Scientist: The surface this nanobody covers is a stretch of strands and a neighbouring helical segment on a DUF2442 domain-containing protein from a Bacteroidia bacterium.

The target sequence is MNKIVPNIKLAVALPDYKLFLEFEDGIKGEVDLSNFKSKAVFNYWNKVDNFLKVYVTDHGSIAWSDDIEIDSINCYLKITNQTFYEYAHHAYRRIN

The starting nanobody, numbered sequentially along its chain, is EVQLVESGGGLVQAGGSLRLSCVASGITISGHFMAWYRQPPGNERDWVATIYDEKTEYADSVKGRFTVSRDNAKNTLYLQMNSLEPEDTATYYCWDYQEKIWGQGTLVTVSS

Co-folded model of the target and the binder:
């Protein structure tokens, strides 16, 4: 299956519901999850150490458990300041 | 085995200074994201400072007074604490984001 974005290779949970992410293409930056719209997820994250235990999954996304996983594409687009449309155009040109 | 060991805590008067050390063994911390946290008596563990990717960040309550640094040759993370206040009284822990381990802590007591 072709990847739309590079895999995440490093995920670090920072204070205040922020993450530092580095992707396999060398792109890196911070994303702010404080506006995430799931009460159950925030209840889990509020417990000491739960947010800190973020990990990179086998398929290059980030997770805190089997039930809490965030796809990498929106994080990549935010860090690179692109819309999905802009990214798709760049990826299309690179293949062709 | 992988360990982080804090030291340098003690009793100090308000306005004083201390330097904490966190010595790592079993890993090389160069390039790791590291942090200091503190746990005031009877309270939860609070973030103090983080060093990562050649950057440092600080909790608002310690900005301008505390400095985190790293000596890769000694495999040691430091926290320089100046202008200490009684509210800084806590057990201080270092944290390695990659290894996901805590040190055992070092107690800092700031008297008025």
């Amino acid at each position: 299956m072709n990847k739309i974005v590079p895999n995440i290779k490093l995920a670090v949970a920072l204070p205040d519901y922020k993450l530092f992410l580095e992707f396999e293409d060398g792109i890196k930056g911070e994303v702010d999850l404080s506006n995430f719209k799931s009460k159950a997820v925030f209840n889990y994250w509020n417990k000491v150490d739960n947010f800190l235990k973020v990990y990179v999954t086998d398929h290059g996304s980030i997770a805190w458990s089997d039930d809490i996983e965030i796809d990498s594409i929106n994080c990549y687009l935010k860090i690179t300041n692109q819309t999905f449309y802009e990214y798709a155009h760049h990826a299309y040109r690179r293949i062709n | 085995e992988v360990q982080l060991v804090e030291s340098g805590g003690g009793l100090v008067q308000a306005g004083g200074s201390l330097r904490l050390s966190c010595v790592a063994s079993g890993i090389t911390i160069s390039g790791h994201f590291m942090a200091w946290y503190r746990q005031p008596p009877g309270n939860e563990r609070d973030w103090v400072a983080t060093i990562y990717d050649e950057k440092t960040e600080y909790a608002d309550s310690v900005k301008g007074r505390f400095t985190v640094s790293r000596d890769n040759a000694k495999n040691t993370l430091y926290l320089q604490m100046n202008s200490l206040e009684p509210e800084d009284t806590a057990t201080y822990y270092c944290w390695d984001y990659q290894e996901k381990i805590w040190g055992q802590g070092t107690l800092v007591t700031v008297s008025s």

What lies on that surface?

Colleague: The target's strands expose hydrophobic L10, V12, L14, P15 and F20, bordered by charged K28 and E30, while the helical part offers L52. All structures and binding effects here are model predictions, so experiments might disagree.

Scientist: Take D53E with Y97V. The nanobody's D53, in CDR2, forms a salt bridge with target K28, and Y97, in CDR3, rests against target V12. Is the pair predicted to help or harm binding?

Colleague: Harm. No reliable binding arrangement emerges. Glutamate keeps the charge, whereas valine gives up a broad ring, so lost packing is plausible, though the two effects are not separated.

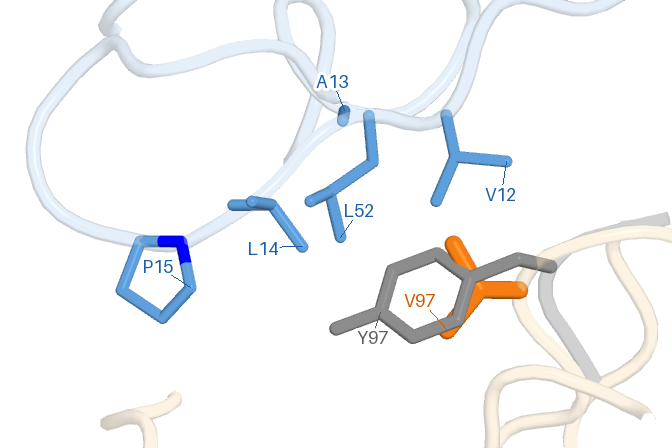
Y97V near target V12, A13 and L14, with the old side chain gray, the new one orange and target residues blue. In every panel, a dashed line is a polar contact in that particular model; a bond that most other predictions lack is treated as absent in the text.

Scientist: Consider F33L, T50S and Y52F. In CDR1, F33 lies against target L10, V12 and F20. In CDR2, T50 grazes target P15, and Y52 meets target F20 and hydrogen-bonds to E30. Would the prediction be better or worse?

Colleague: Worse than the start, with the nanobody's placement uncertain. Leucine covers less surface, and phenylalanine lacks the hydroxyl for that hydrogen bond. Either could matter.

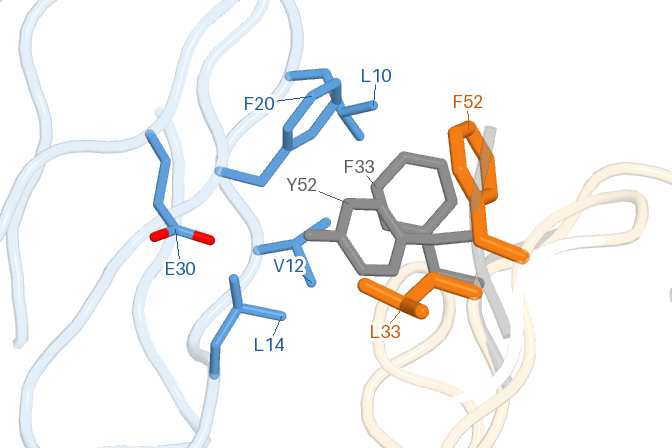
F33L and Y52F beside target L10, V12, F20 and E30.

Scientist: Suppose F33L comes with Y52H, changing the same two rings that meet target F20. What is the predicted consequence?

Colleague: Decline. The complex is poorly defined. Histidine can hydrogen-bond, but it is shorter than tyrosine and may not reach target E30.

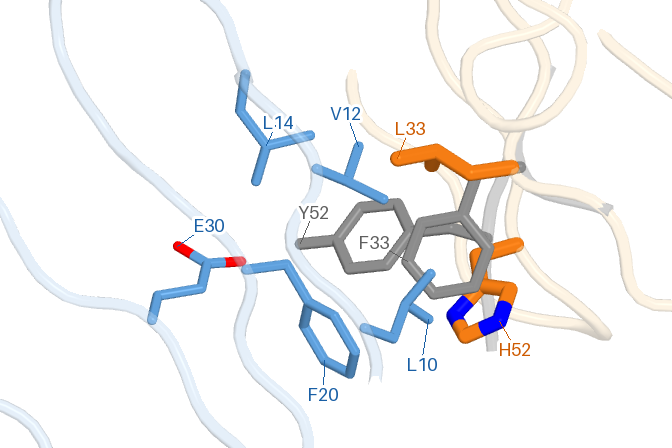
F33L and Y52H laid onto the earlier design's pose, near target V12, F20 and E30.

Scientist: What about H32R, E54S and Y97N? The nanobody's H32, in CDR1, and E54, in CDR2, have no consistent partners, while Y97 covers target V12. Help or harm?

Colleague: Harm is predicted, and there is no trustworthy geometry to inspect. Small, polar asparagine seems a poor partner for valine, although the other replacements could disturb their loops.

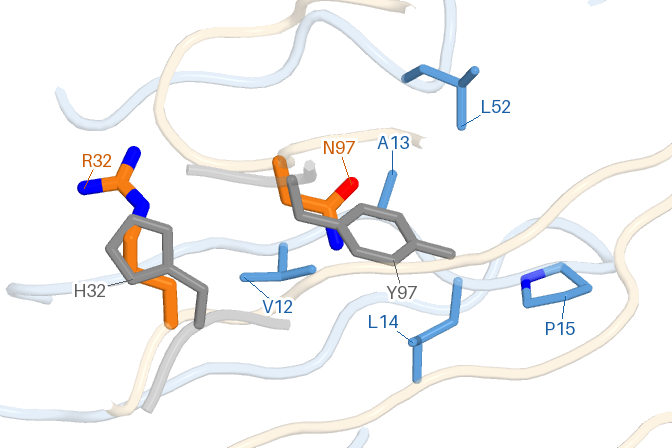
Y97N and H32R, with target V12, A13, L14 and P15.

Scientist: Another variant has Y52R, Q98A and K100V. Y52 contacts target F20 and E30. In CDR3, Q98 touches target L10, while K100 leans on target K53 and hydrogen-bonds to the backbone of V54. Better or worse?

Colleague: Worse in the prediction, without a settled position. Arginine could complement target E30, but alanine shortens one contact and valine has no side-chain hydrogen-bond donor. Those losses might mask any gain.

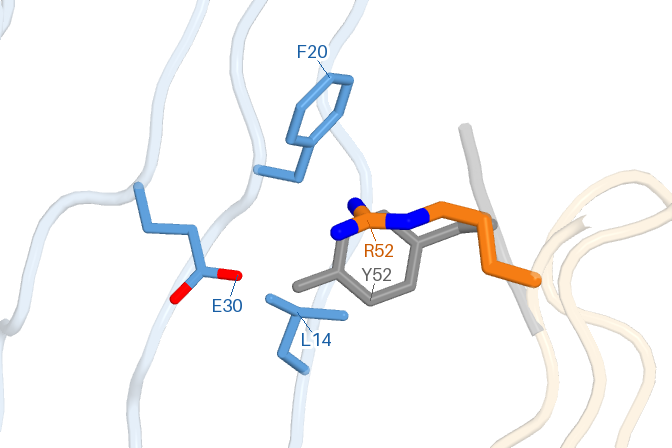
Y52R beside target L14, F20 and E30.

Scientist: Now F33M, D53E and K100R, at the residues meeting the target's hydrophobic patch, K28 and the V54 backbone, respectively. A verdict on the prediction?

Colleague: Decline. The docking is uncertain even though charges and hydrophobic character are preserved. Side-chain shape may matter, but no contacts identify the cause.

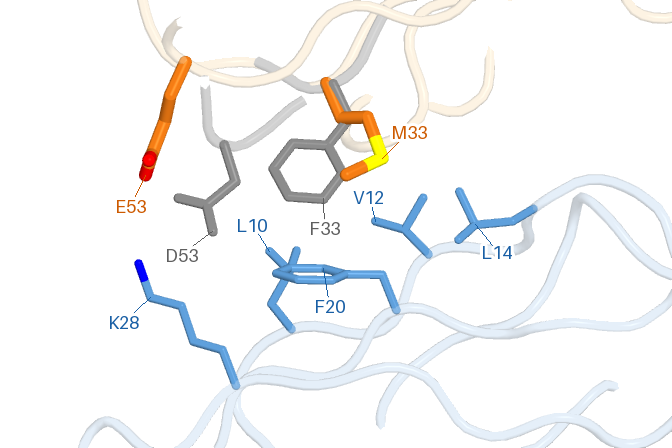
F33M and D53E near target L10, V12, F20 and K28.

Scientist: Tell me plainly how F33L with D53M fares. That changes the ring against target F20 and the acid paired with target K28.

Colleague: It harms predicted binding, leaving no dependable pose. Neutral methionine cannot form a salt bridge, which may compound the reduced coverage from leucine.

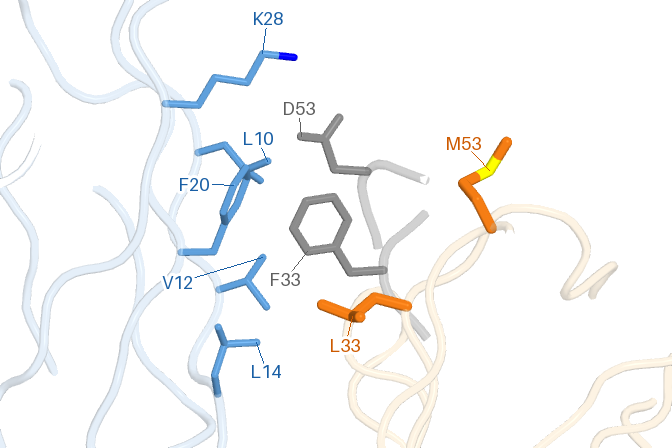
F33L and D53M near target V12, F20 and K28.

Scientist: Hypothetically, would F33Y, Y52F and K100R be better or worse? The original rings share target F20, Y52 also bonds to target E30, and K100 reaches the target's backbone.

Colleague: Worse, with no convincing complex predicted. Both positions stay aromatic, but a hydroxyl appears by hydrophobic residues and disappears by an acid. That may be mismatched, and arginine's part is unknown.

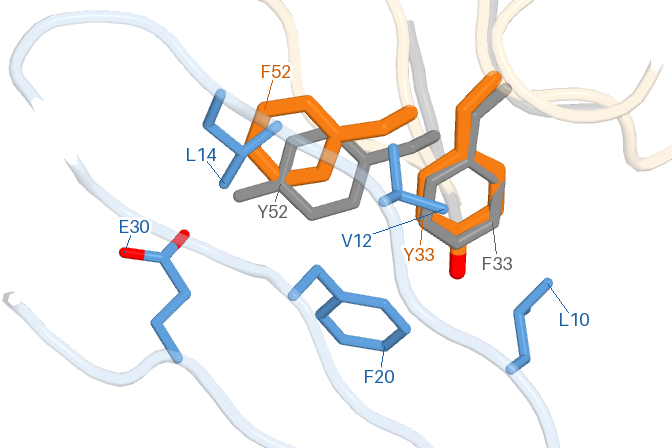
F33Y and Y52F beside target L10, V12, F20 and E30.

Scientist: Describe the prediction for F33L with Y97V. Both original rings touch target V12.

Colleague: Decline. The nanobody has no clear placement. Two smaller side chains probably leave that hydrophobic surface less well covered.

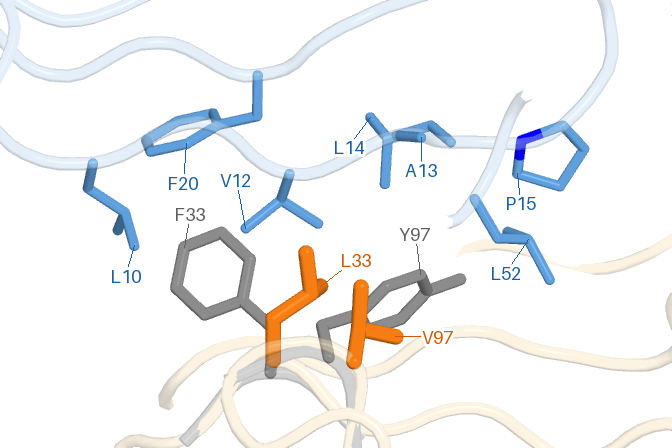
F33L and Y97V laid onto the earlier design's pose, near target L10, V12, L14 and F20.

Scientist: Does E57T with W95S and Y97P help or harm? E57, in CDR2, sits near the like-charged target E30. In CDR3, W95 rests on target L52 and Y97 on target V12.

Colleague: It is predicted to harm, and the arrangement is unresolved. Any relief from repulsion is probably outweighed by losing two large rings, and proline also constrains the loop.

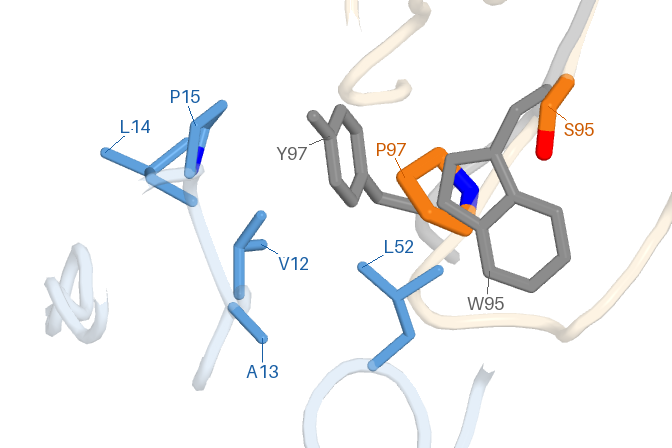
Y97P and W95S laid onto the earlier design's pose, near target V12, L14 and L52.

Scientist: Take T50D, Y52R and E57Y, all in CDR2. T50 brushes target P15, Y52 contacts target F20 and E30, and E57 lies close to that same acid. Better or worse?

Colleague: Far better in the prediction, so this becomes the current lead. R52 forms a salt bridge with target E30 and lies along target L14. D50 still only grazes target P15, and Y57 has no steady partner. Elsewhere, Y97 adds target L14, and K100 now hydrogen-bonds to the target's A11 backbone and rests on V54, though D53 no longer holds target K28.

Adding a positive charge and removing a negative one near target E30 probably suits that edge. No single replacement earns the credit, and Y52R also appeared in a weaker variant, one that altered CDR3.

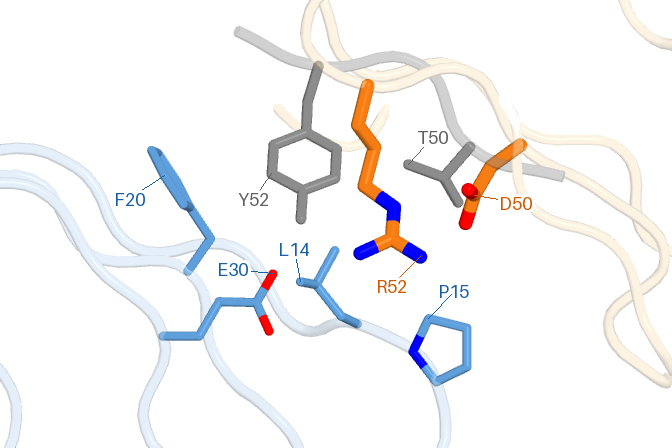
Y52R and T50D beside target L14, P15, F20 and E30.

Scientist: On that lead, consider W95V, Y97W and K100V. W95 meets target L52, Y97 spans target V12, A13 and L14, and K100 contacts target A11 and V54. What is the predicted consequence?

Colleague: A steep decline, with no credible pose. The valines surrender a large ring and a hydrogen-bond donor, and tryptophan may not fit where tyrosine does.

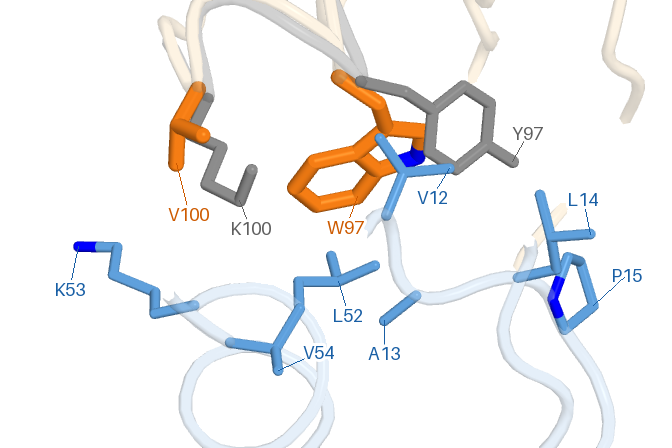
Y97W and K100V laid onto the earlier design's pose, near target V12, L14 and V54.

Scientist: What of D53E with Q98F? In the current lead, D53 has no stable contact and Q98 touches target L10. Help or harm?

Colleague: It helps predicted binding, and becomes the current lead. E53 pairs with target K28, and F98 covers target L10 and V12. The framework's R45 gains a salt bridge to target D49, while Y97 loses target A13.

Glutamate's extra reach and phenylalanine's hydrophobic face could both contribute. D53E appeared in two weaker variants, but each also removed an aromatic ring, so context may matter.

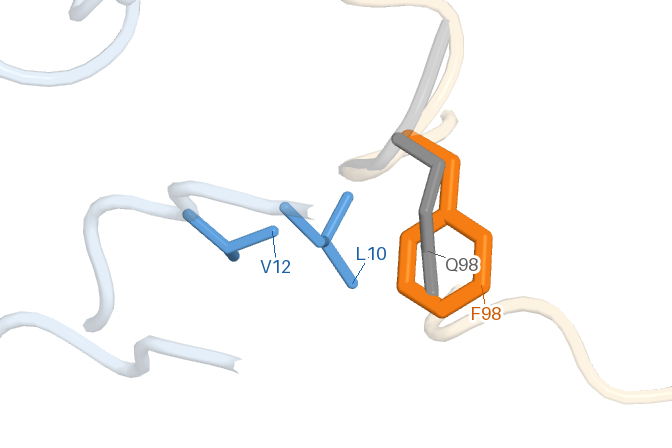
Q98F beside target L10 and V12.

Scientist: From there, would D50L, F98I and K100G be better or worse? D50 skims target P15, F98 covers target L10 and V12, and K100 holds target A11 and V54.

Colleague: Far worse, with no firm placement predicted. Glycine removes the lysine's side-chain contacts and may loosen CDR3, while isoleucine offers less surface than phenylalanine.

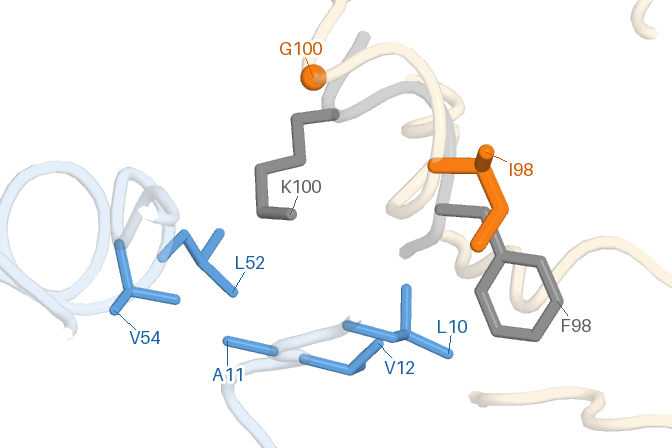
K100G and F98I near target L10, A11, V12 and V54.

Scientist: And D50E, F98H and K100H, at those same positions facing target P15, the L10 and V12 pair, and the A11 backbone? How does the prediction change?

Colleague: A large decline, and the geometry is unreliable. Histidine is more polar than phenylalanine and shorter than lysine, so it may suit neither role. The contribution of D50E is unclear.

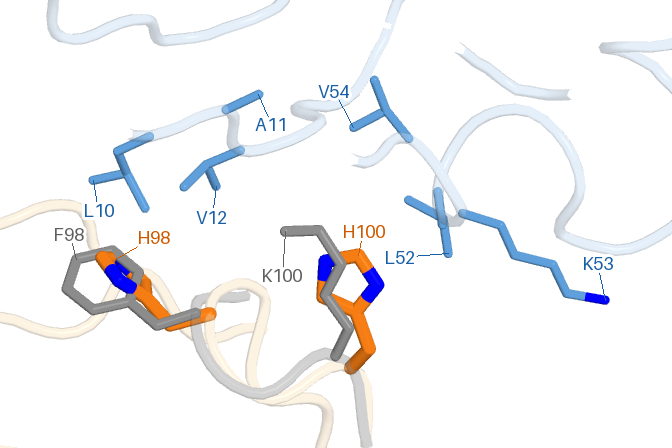
K100H and F98H near target L10, A11, V12 and V54.

Scientist: Does F33Y with Y97L help or harm? In the current lead, F33 rests on target F20, and Y97 on target V12 and L14.

Colleague: It harms predicted binding greatly. Y33 keeps target F20, but L97 retains only target V12, and E53 loses its salt bridge to target K28. Leucine seems too short to span the patch, though the added hydroxyl might also shift the nanobody.

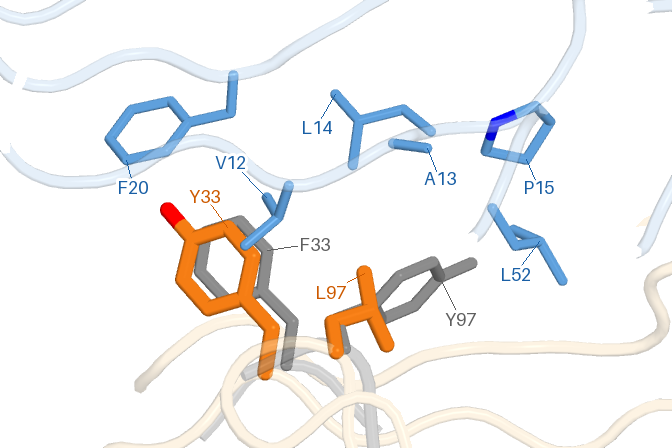
Y97L and F33Y beside target V12, L14 and F20.

Scientist: Suppose R52Y, E53D and E54S. The nanobody's R52 contacts target L14 and E30, its E53 pairs with target K28, and its E54 has no regular partner. Better or worse?

Colleague: Much worse in the prediction, with no well-defined complex. Restoring the two starting residues removes the positive charge facing target E30 and shortens the reach toward target K28. That supports the value of those salt bridges without isolating either.

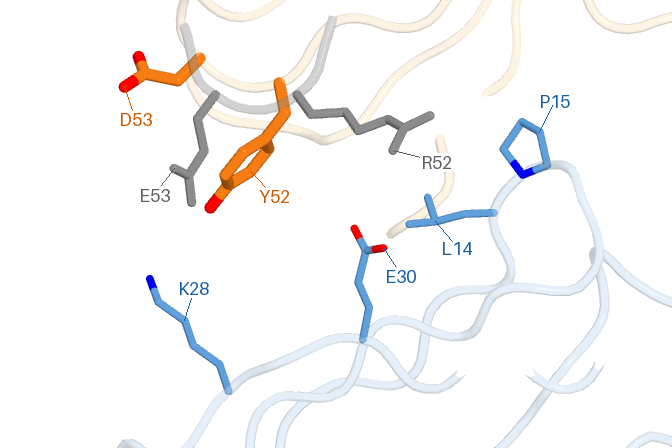
R52Y and E53D laid onto the earlier design's pose, near target L14, K28 and E30.

Scientist: Describe the prediction for F33D with Y97D, replacing the rings on target F20 and on target V12 and L14.

Colleague: A severe decline, without a believable pose. Burying carboxylates against hydrophobic residues would strip away their water with no compensating partner, a likely explanation.

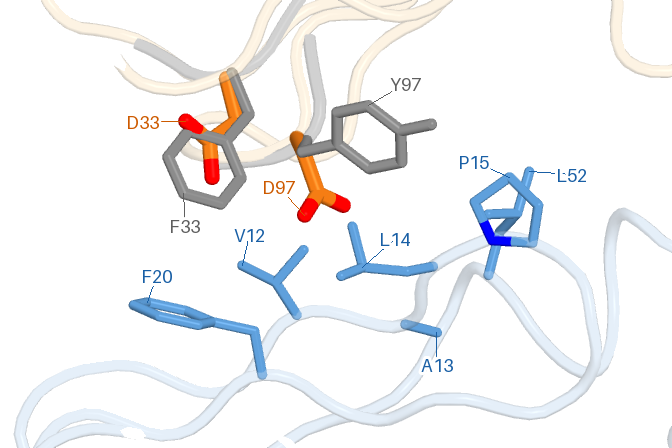
Y97D and F33D near target V12, L14 and F20.

Scientist: Which design comes out best overall?

Colleague: The one carrying T50D, Y52R, D53E, E57Y and Q98F. It is predicted to bind far better than the start, with moderate confidence in its interface.

Its sequence is EVQLVESGGGLVQAGGSLRLSCVASGITISGHFMAWYRQPPGNERDWVADIREEKTYYADSVKGRFTVSRDNAKNTLYLQMNSLEPEDTATYYCWDYFEKIWGQGTLVTVSS

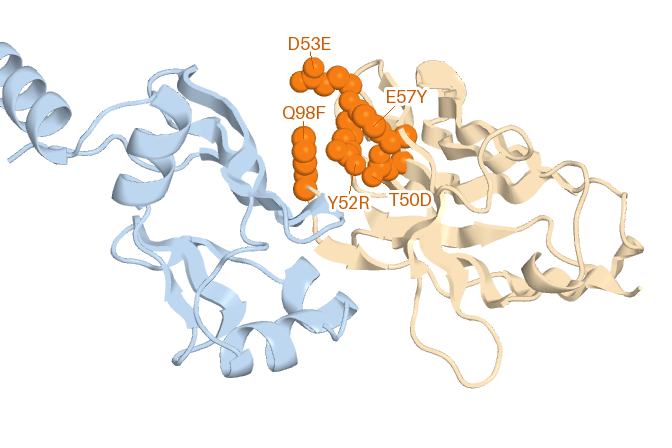
The whole final complex, with the target pale blue, the nanobody pale orange and side chains differing from the start as orange spheres.

Scientist: What does this target want from a binder?

Colleague: The predictions favor aromatic coverage of its hydrophobic surface: nanobody F33 on target F20, Y97 on V12 and L14, F98 on L10 and V12, and W95 on L52. At the edge they favor long, complementary charges, with nanobody R52 facing target E30 and E53 facing K28. The nanobody's K100 supplies a long hydrogen-bond donor to the target's A11 backbone.

The framework contributes too. Its W47 meets target P15, Y37 and W102 meet target L52, and E44 and R45 pair with target K47 and D49. Contacts do not explain any benefit from the nanobody's D50, and Y57 may simply remove a repulsion.

Since the replacements come in groups, these preferences are inferences. The predictions argue against shrinking the rings, putting charges on the hydrophobic patch, placing an acid beside target E30, or giving up the lysine that reaches the target's backbone.